# Mutating a nanobody against a Microviridae nonstructural protein

Target, a nonstructural protein from unclassified Microviridae: MPDYRNKRMKVIVCIKDTAARVYGVPFVVQAAAQAVRSLRDEVNSKDSTSDVCKHPSDFELYELATFDEDSGNIAPFELPQLLCRAKDLKESD

Starting nanobody: EVQLVESGGGLVQPGGSLRLSCAASGSTLDNQNGAWYRQAPGKGRELVAGIDSEGRTVYADSVKGRFTISRDNAKNTLYLQMNSLRPEDTAVYYCAFKVWDPELEELVDYWGQGTLVTVSS

Modelled complex:
């Protein structure tokens, strides 16, 4: 797929709290990789007090839909697609 | 690479049952969403059933109550139990997984080659 077309498509993602069984507020990113990287940074932060950092086994990152900036079309998946579990992003020394 | 092989298709009379299997190799898929799709002659491919890593399921309205998706993580296999089959269920059935590839940094679709189900008297 040409790189030019990737700049026109965004993804809609959210973090699910699996203990509460609640999907968080969805947000748009340029690419799913950016959301995965941001979650990895949060889980491994020494300074964060977030629930994701404290309880990574309770949180999962999902891709919900694509958003086509040229047409305005949102194309949702029939099921949210798991990108990663926060616990699996935890780095070890 | 991930490879998916469907089996269990065949010819069955209306009202009959079949159990489809999808054996995965090349990677463990127990953390990923699995799905069955079907494509009837002259039609587009449609979702039949999906299952996530926690066992939550979704079904097309046309099969709800008759079909059951399940998985056996020890055998790395996805199943579709099809009961009360109707002629309109005739299609090639495909299993599929959408998997995050950390090296490519994208979701990658994996599909089987399909298994034919014919429901006919």
């Amino acid at each position: 797929m040409p790189d030019y077309r990737n700049k026109r498509m965004k993804v809609i993602v959210c973090i699910k709290d699996t203990a509460a069984r609640v999907y968080g507020v969805p947000f748009v990113v340029q690419a799913a990789a950016q959301a995965v990287r941001s979650l990895r940074d949060e889980v491994n932060s020494k300074d964060s007090t977030s629930d994701v950092c404290k309880h990574p086994s309770d949180f999962e990152l999902y891709e919900l839909a694509t958003f086509d900036e040229d047409s305005g079309n949102i194309a949702p998946f029939e099921l949210p697609q798991l990108l990663c579990r926060a616990k699996d992003l935890k780095e070890s020394d | 690479e991930v490879q998916l092989v469907e089996s269990g298709g065949g010819l069955v009379q209306p009202g009959g049952s079949l159990r489809l299997s999808c054996a995965a190799s090349g990677s463990t898929l127990d953390n990923q969403n699995g799905a069955w799709y079907r494509q009837a002659p002259g039609k587009g491919r449609e979702l039949v059933a999906g299952i996530d890593s926690e066992g939550r399921t979704v079904y097309a309205d046309s099969v709800k109550g008759r079909f059951t998706i399940s998985r056996d993580n020890a055998k790395n296999t996805l199943y579709l139990q099809m009961n009360s089959l109707r002629p309109e269920d005739t299609a090639v059935y495909y299993c599929a997984f959408k998997v995050w590839d950390p090296e490519l940094e994208e979701l990658v679709d994996y599909w089987g080659q399909g298994t034919l189900v014919t429901v006919s008297s």

The target's site spans helix residues Ala32, Ala33, Val36 and Arg37, strand residues Lys16, Glu63, Gln81 to Leu83 and Arg85, and a loop from Glu78 to Pro80. Numbering is sequential, without an antibody scheme.

All structures and outcomes here are computed, and none is confirmed by experiment. Each design mutates the incumbent, the best binder so far, and is compared with it.

## Ile51→Ser + Asp52→Phe

Q: Both CDR2 residues only graze target Leu79. Does mutating them raise predicted binding?

A: It lowers it. No reliable pose emerges, and the two mutations' effects cannot be separated.

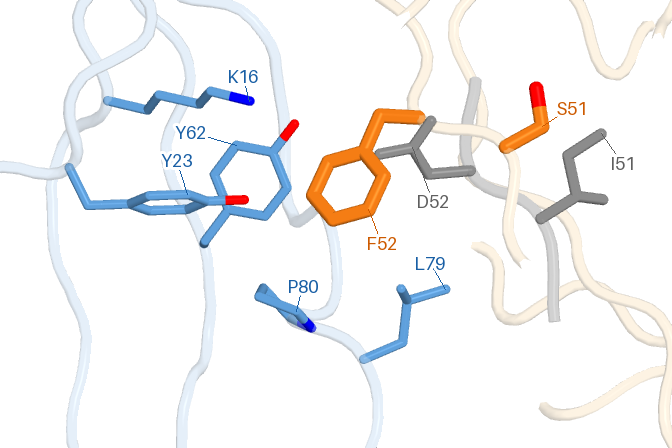
Ile51→Ser + Asp52→Phe near target Leu79 and Pro80, with old side chains gray, new ones orange and target residues blue. Dashes in these pictures mark polar contacts in a single prediction; the text follows the consensus of the predictions, so the two can differ.

## Asn33→Asp

Q: Asn33 in CDR1 hydrogen-bonds to target Pro80's backbone. Is the mutant predicted to attach better?

A: No, far less well, and its placement is uncertain. Aspartate probably fails because it cannot donate a hydrogen bond to proline's carbonyl.

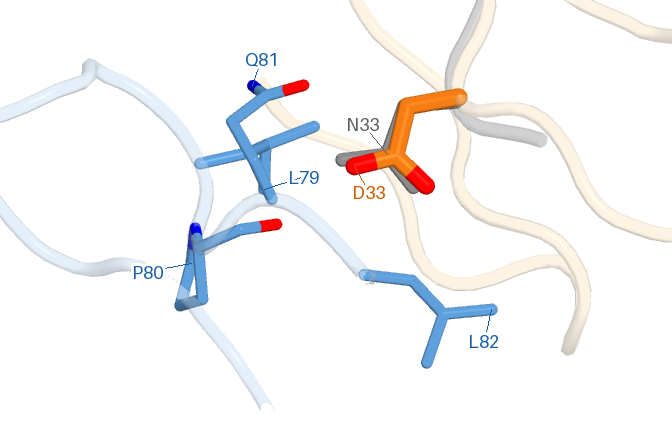
Asn33→Asp, overlaid on the earlier pose, near target Pro80 and Gln81.

## Gln32→Trp

Q: Gln32 in CDR1 brushes target Leu82. Is tryptophan bad news for predicted binding?

A: No, binding rises, and this becomes the incumbent. Trp32 rests against Leu82, likely burying more hydrophobic surface. Binder Asn33 also gains contact with target Gln81, and binder Lys98 a backbone hydrogen bond to it.

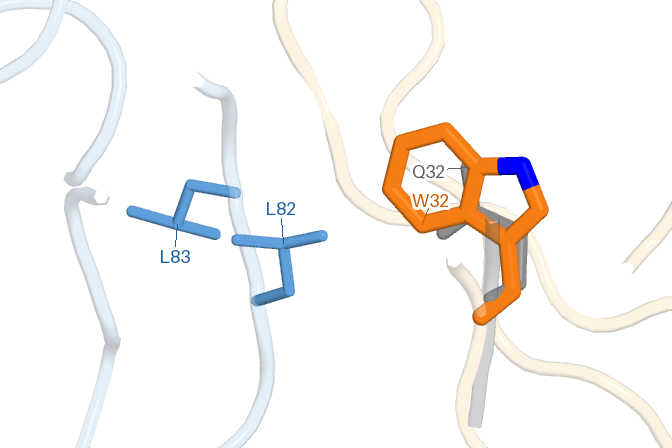
Gln32→Trp beside target Leu82 and Leu83.

## Leu107→Phe

Q: Leu107 in CDR3 lies against target Gln81 and Leu83. Does predicted binding survive the swap intact?

A: No, it weakens sharply. Phe107 also reaches target Leu82, but the Gln81 contacts just gained disappear. The rigid ring may push its neighbours out of place.

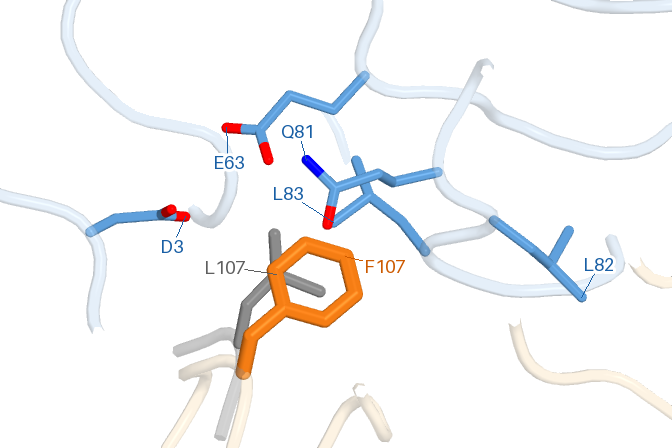
Leu107→Phe with target Gln81, Leu82 and Leu83.

## Val58→Ser

Q: Val58 in CDR2 touches target Glu78 and Leu79. Does predicted binding rise with serine?

A: No, it stays flat, so the incumbent stands. Ser58 keeps Leu79 and hydrogen-bonds to Glu78, while binder Lys98 meets target Phe77. The polar bond may simply offset lost packing.

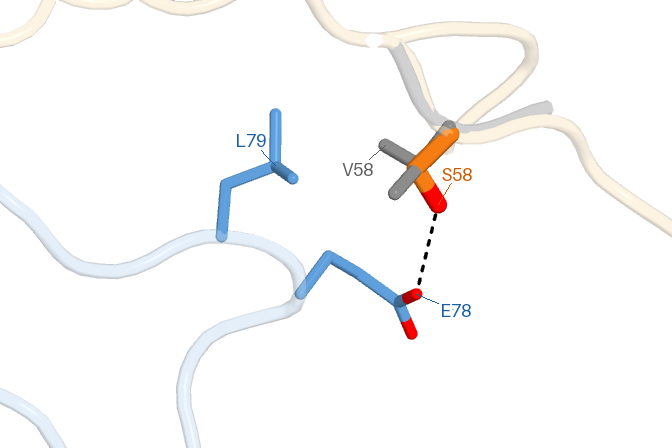
Val58→Ser beside target Glu78 and Leu79.

## Val58→Ser + Trp100→Phe

Q: Val58 touches target Glu78 and Leu79, and CDR3's Trp100 covers target Ala32, Ala33, Val36 and Leu83. Does this pair strengthen modelled binding?

A: No, it gets weaker. Phe100 misses both alanines, Ser58 holds only Leu79, and the Trp32 packing and Lys98 backbone bond vanish. Since Ser58 alone is neutral, the smaller ring is the likely cause.

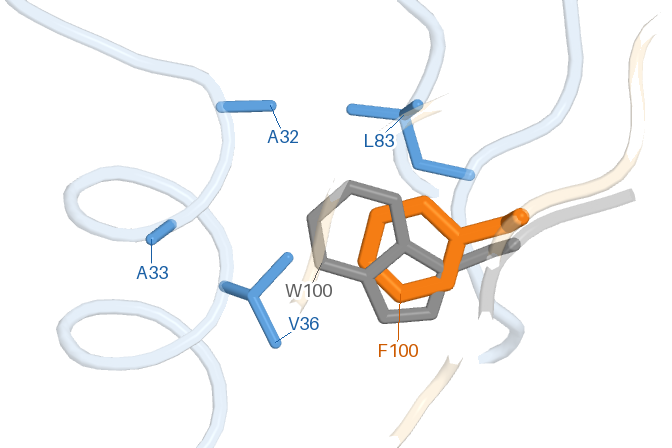
Trp100→Phe with target Ala32, Ala33, Val36 and Leu83.

## Asp52→Tyr

Q: Asp52 makes only glancing contact with target Leu79. Does tyrosine raise predicted binding?

A: It lowers it greatly, leaving no dependable pose. Together with the earlier Phe52 design, this suggests there is little room for a ring.

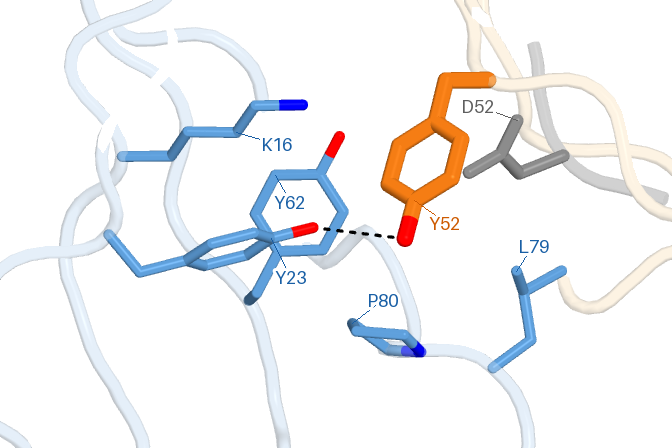
Asp52→Tyr near target Lys16, Tyr62 and Leu79.

## Lys98→Arg

Q: Lys98 in CDR3 leans on target Gln81 and forms a backbone hydrogen bond with it. Is the arginine version expected to attach better?

A: Yes, and it becomes the incumbent. Arg98 makes the same contacts, so they do not explain the gain.

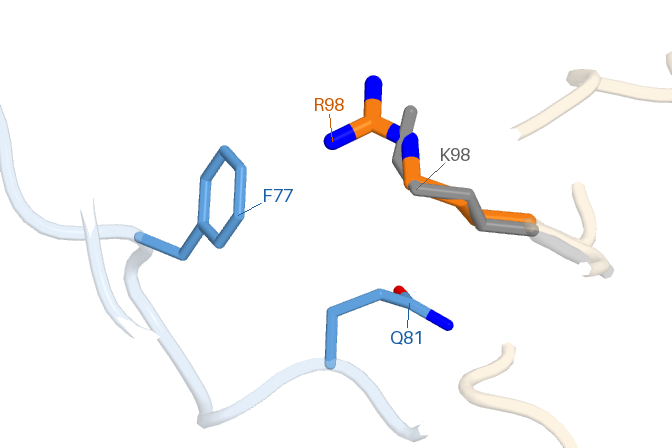
Lys98→Arg near target Phe77 and Gln81.

## Asn31→Ser + Arg56→Lys

Q: CDR1's Asn31 hydrogen-bonds to target Arg85, and CDR2's Arg56 rests on target Leu79. Do these mutations hurt predicted binding?

A: No, it rises, and both are kept. Each new residue preserves the old contact, though binder Asn33 and Arg98 each lose a hydrogen bond to target Gln81. Binder Glu54 no longer sits close to target Glu60, which may ease repulsion. Neither mutation can be credited alone.

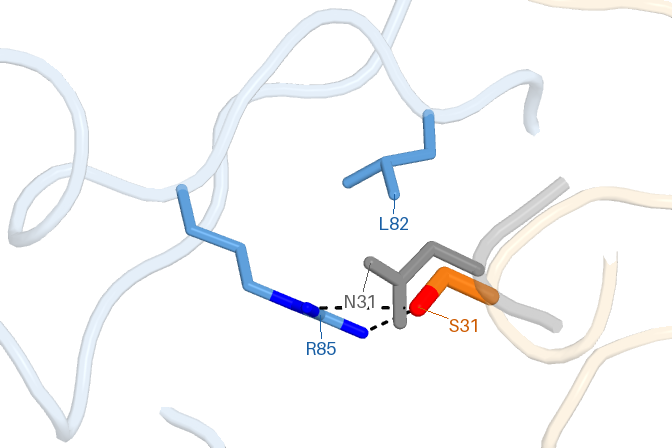
Asn31→Ser near target Leu82 and Arg85.

## Asn33→His + Glu54→Pro + Leu107→Thr

Q: Asn33 bonds to target Pro80's backbone, CDR2's Glu54 forms a salt bridge with target Lys16, and Leu107 touches target Gln81 and Leu83. Does modelled binding come through intact?

A: No, it weakens greatly, with no trustworthy pose. Proline cannot form the salt bridge, but any of the three mutations could be responsible.

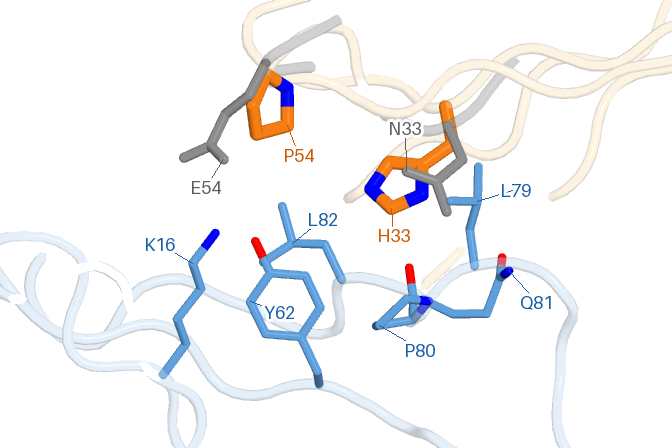
Asn33→His + Glu54→Pro, overlaid on the earlier pose, near target Lys16 and Pro80.

## Val58→Ala + Leu107→Arg + Asp109→Thr

Q: Val58 contacts target Glu78 and Leu79, Leu107 contacts target Gln81 and Leu83, and CDR3's Asp109 has no lasting partner. Does predicted binding rise?

A: Yes, and all three join the incumbent. Ala58 keeps both contacts, and Thr109 stays unengaged. Arg107 gives up Leu83 but retains Gln81, forms a salt bridge with target Glu63 and hydrogen-bonds to target Leu82's backbone. Those bonds plausibly help, though no design isolates them.

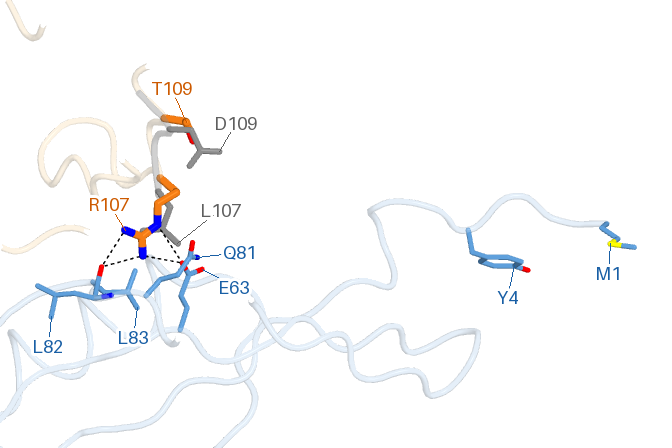
Leu107→Arg + Asp109→Thr near target Glu63, Gln81 and Leu82.

## Glu54→Asn + Trp100→Phe + Arg107→Phe

Q: Glu54 pairs with target Lys16, Trp100 covers the target's helix and Leu83, and Arg107 holds target Glu63, Gln81 and Leu82. Do these mutations strengthen predicted binding?

A: No, it gets much weaker, and the binder shifts. Asn54 bonds to target Glu60, Tyr62 and Arg85. Phe100 keeps only target Ala33, while Phe107 takes over Ala32, Val36 and Leu83. CDR1 loses its original contacts, and the new ones apparently cannot compensate.

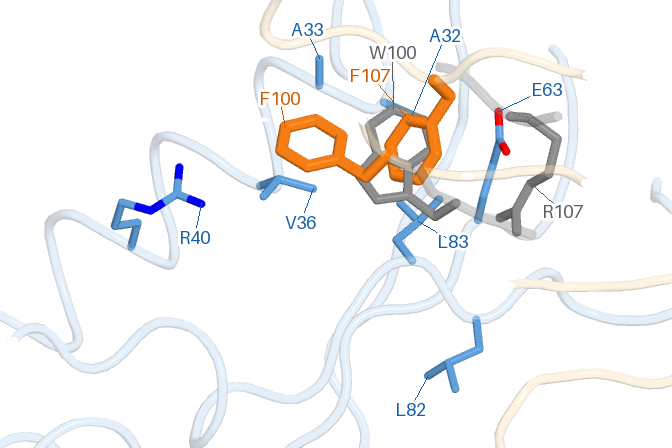
Trp100→Phe + Arg107→Phe with target Ala32, Ala33, Val36 and Leu83.

## Glu54→Trp

Q: Glu54 makes a salt bridge with target Lys16. Does tryptophan raise computed binding?

A: It lowers it steeply, and no convincing pose is found. Lost charge pairing, added bulk or both probably explain this.

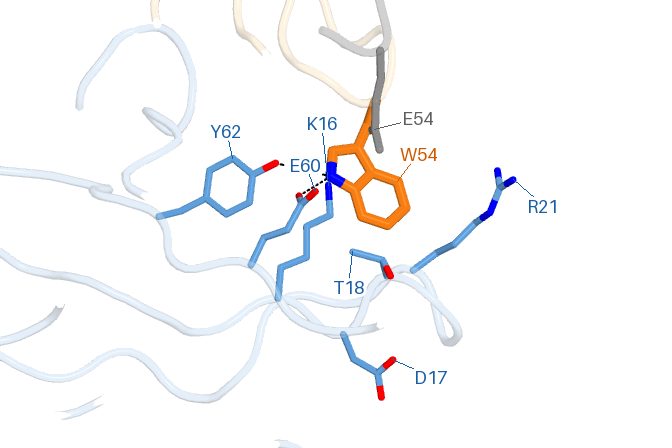
Glu54→Trp near target Lys16, Glu60 and Tyr62.

## Ala58→Arg + Arg98→Thr + Trp100→Phe

Q: Ala58 touches target Glu78 and Leu79, Arg98 now pairs with Glu78 and hydrogen-bonds to target Gln81, and Trp100 covers the helix and Leu83. Is this design predicted to attach better?

A: No, far less well, with no settled pose. Shortening two contacting side chains while enlarging another may be too disruptive, but their effects are entangled.

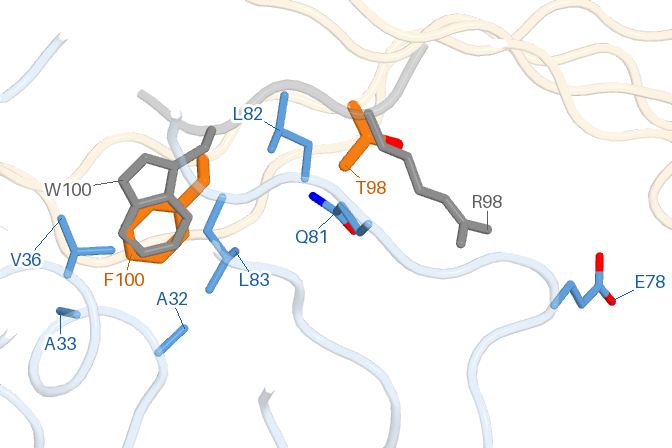
Arg98→Thr + Trp100→Phe near target Val36, Glu78, Gln81 and Leu83.

## Ser31→Asn + Ile51→Val + Arg107→Thr

Q: Ser31 bonds to target Arg85, Ile51 skims target Leu79, and Arg107 holds target Glu63, Gln81 and Leu82. Are these mutations bad news for predicted binding?

A: Yes, it suffers badly. Asn31 keeps Arg85 and adds Gln81 and Leu82, while Val51 still skims Leu79. Thr107 manages only a hydrogen bond to Glu63. That loss may contribute, even though binder Arg98 now pairs with Glu63, as may renewed repulsion between binder Glu54 and target Glu60.

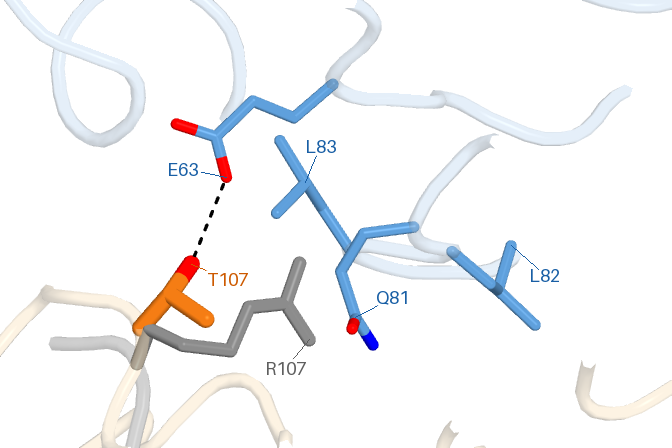
Arg107→Thr near target Glu63, Gln81 and Leu82.

## Ser31→Leu + Arg98→Tyr + Arg107→Ser

Q: Ser31 bonds to target Arg85, while Arg98 and Arg107 pair with target Glu78 and Glu63, respectively. Does predicted binding survive intact?

A: No, it drops heavily, and the pose is unreliable. Removing a hydrogen-bonding group and both positive charges together is a plausible reason.

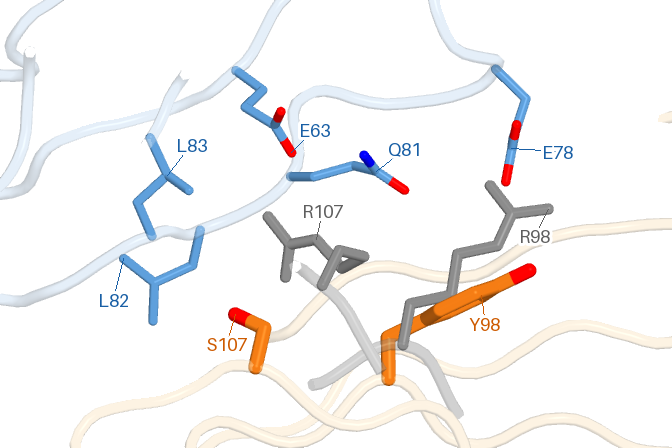
Arg98→Tyr + Arg107→Ser, overlaid on the earlier pose, near target Glu63, Glu78 and Gln81.

## Ser31→Gly + Lys56→Asn + Arg107→Thr

Q: Ser31 bonds to target Arg85, Lys56 lies on target Leu79, and Arg107 holds target Glu63, Gln81 and Leu82. Does modelled binding rise?

A: No, it falls a long way. All three replacements merely brush the target, probably because they are too short to reach properly.

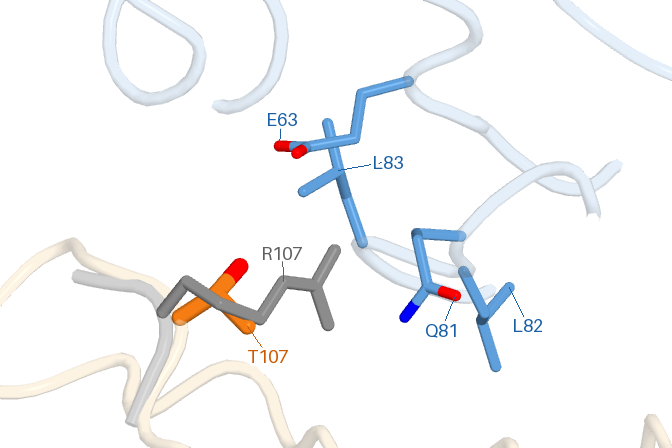
Arg107→Thr with target Glu63, Gln81, Leu82 and Leu83.

## What this target wants

The best design carries Asn31→Ser + Gln32→Trp + Arg56→Lys + Val58→Ala + Lys98→Arg + Leu107→Arg + Asp109→Thr. It is predicted to bind far better than the start, with a confidently modelled interface.

Final sequence: EVQLVESGGGLVQPGGSLRLSCAASGSTLDSWNGAWYRQAPGKGRELVAGIDSEGKTAYADSVKGRFTISRDNAKNTLYLQMNSLRPEDTAVYYCAFRVWDPELEERVTYWGQGTLVTVSS

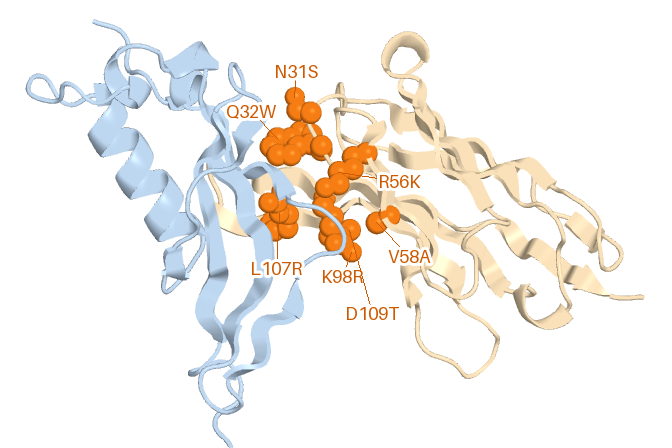
The final complex, with the target pale blue, the binder pale orange and mutated side chains as orange spheres.

The predictions favor two large aromatic side chains on the binder: Trp32 against target Leu82, and Trp100 across target Ala32, Ala33, Val36 and Leu83. Around them they favor complementary charges, with binder Arg98 facing target Glu78, Arg107 facing Glu63, Glu54 facing Lys16, and the unmutated Glu105 facing Arg37.

They also favor binder Asn33 as a donor to target Pro80's backbone, and a small polar residue at binder position 31 for target Arg85. Target Glu78 and Leu79 are covered by binder Leu47, Lys56 and a small side chain at 58.

The predictions argue against aspartate at binder position 33, rings at 52, 54 or 107, and shrinking Trp100. Every design that replaces Arg98 or Arg107 also fares much worse, though each carries other mutations too.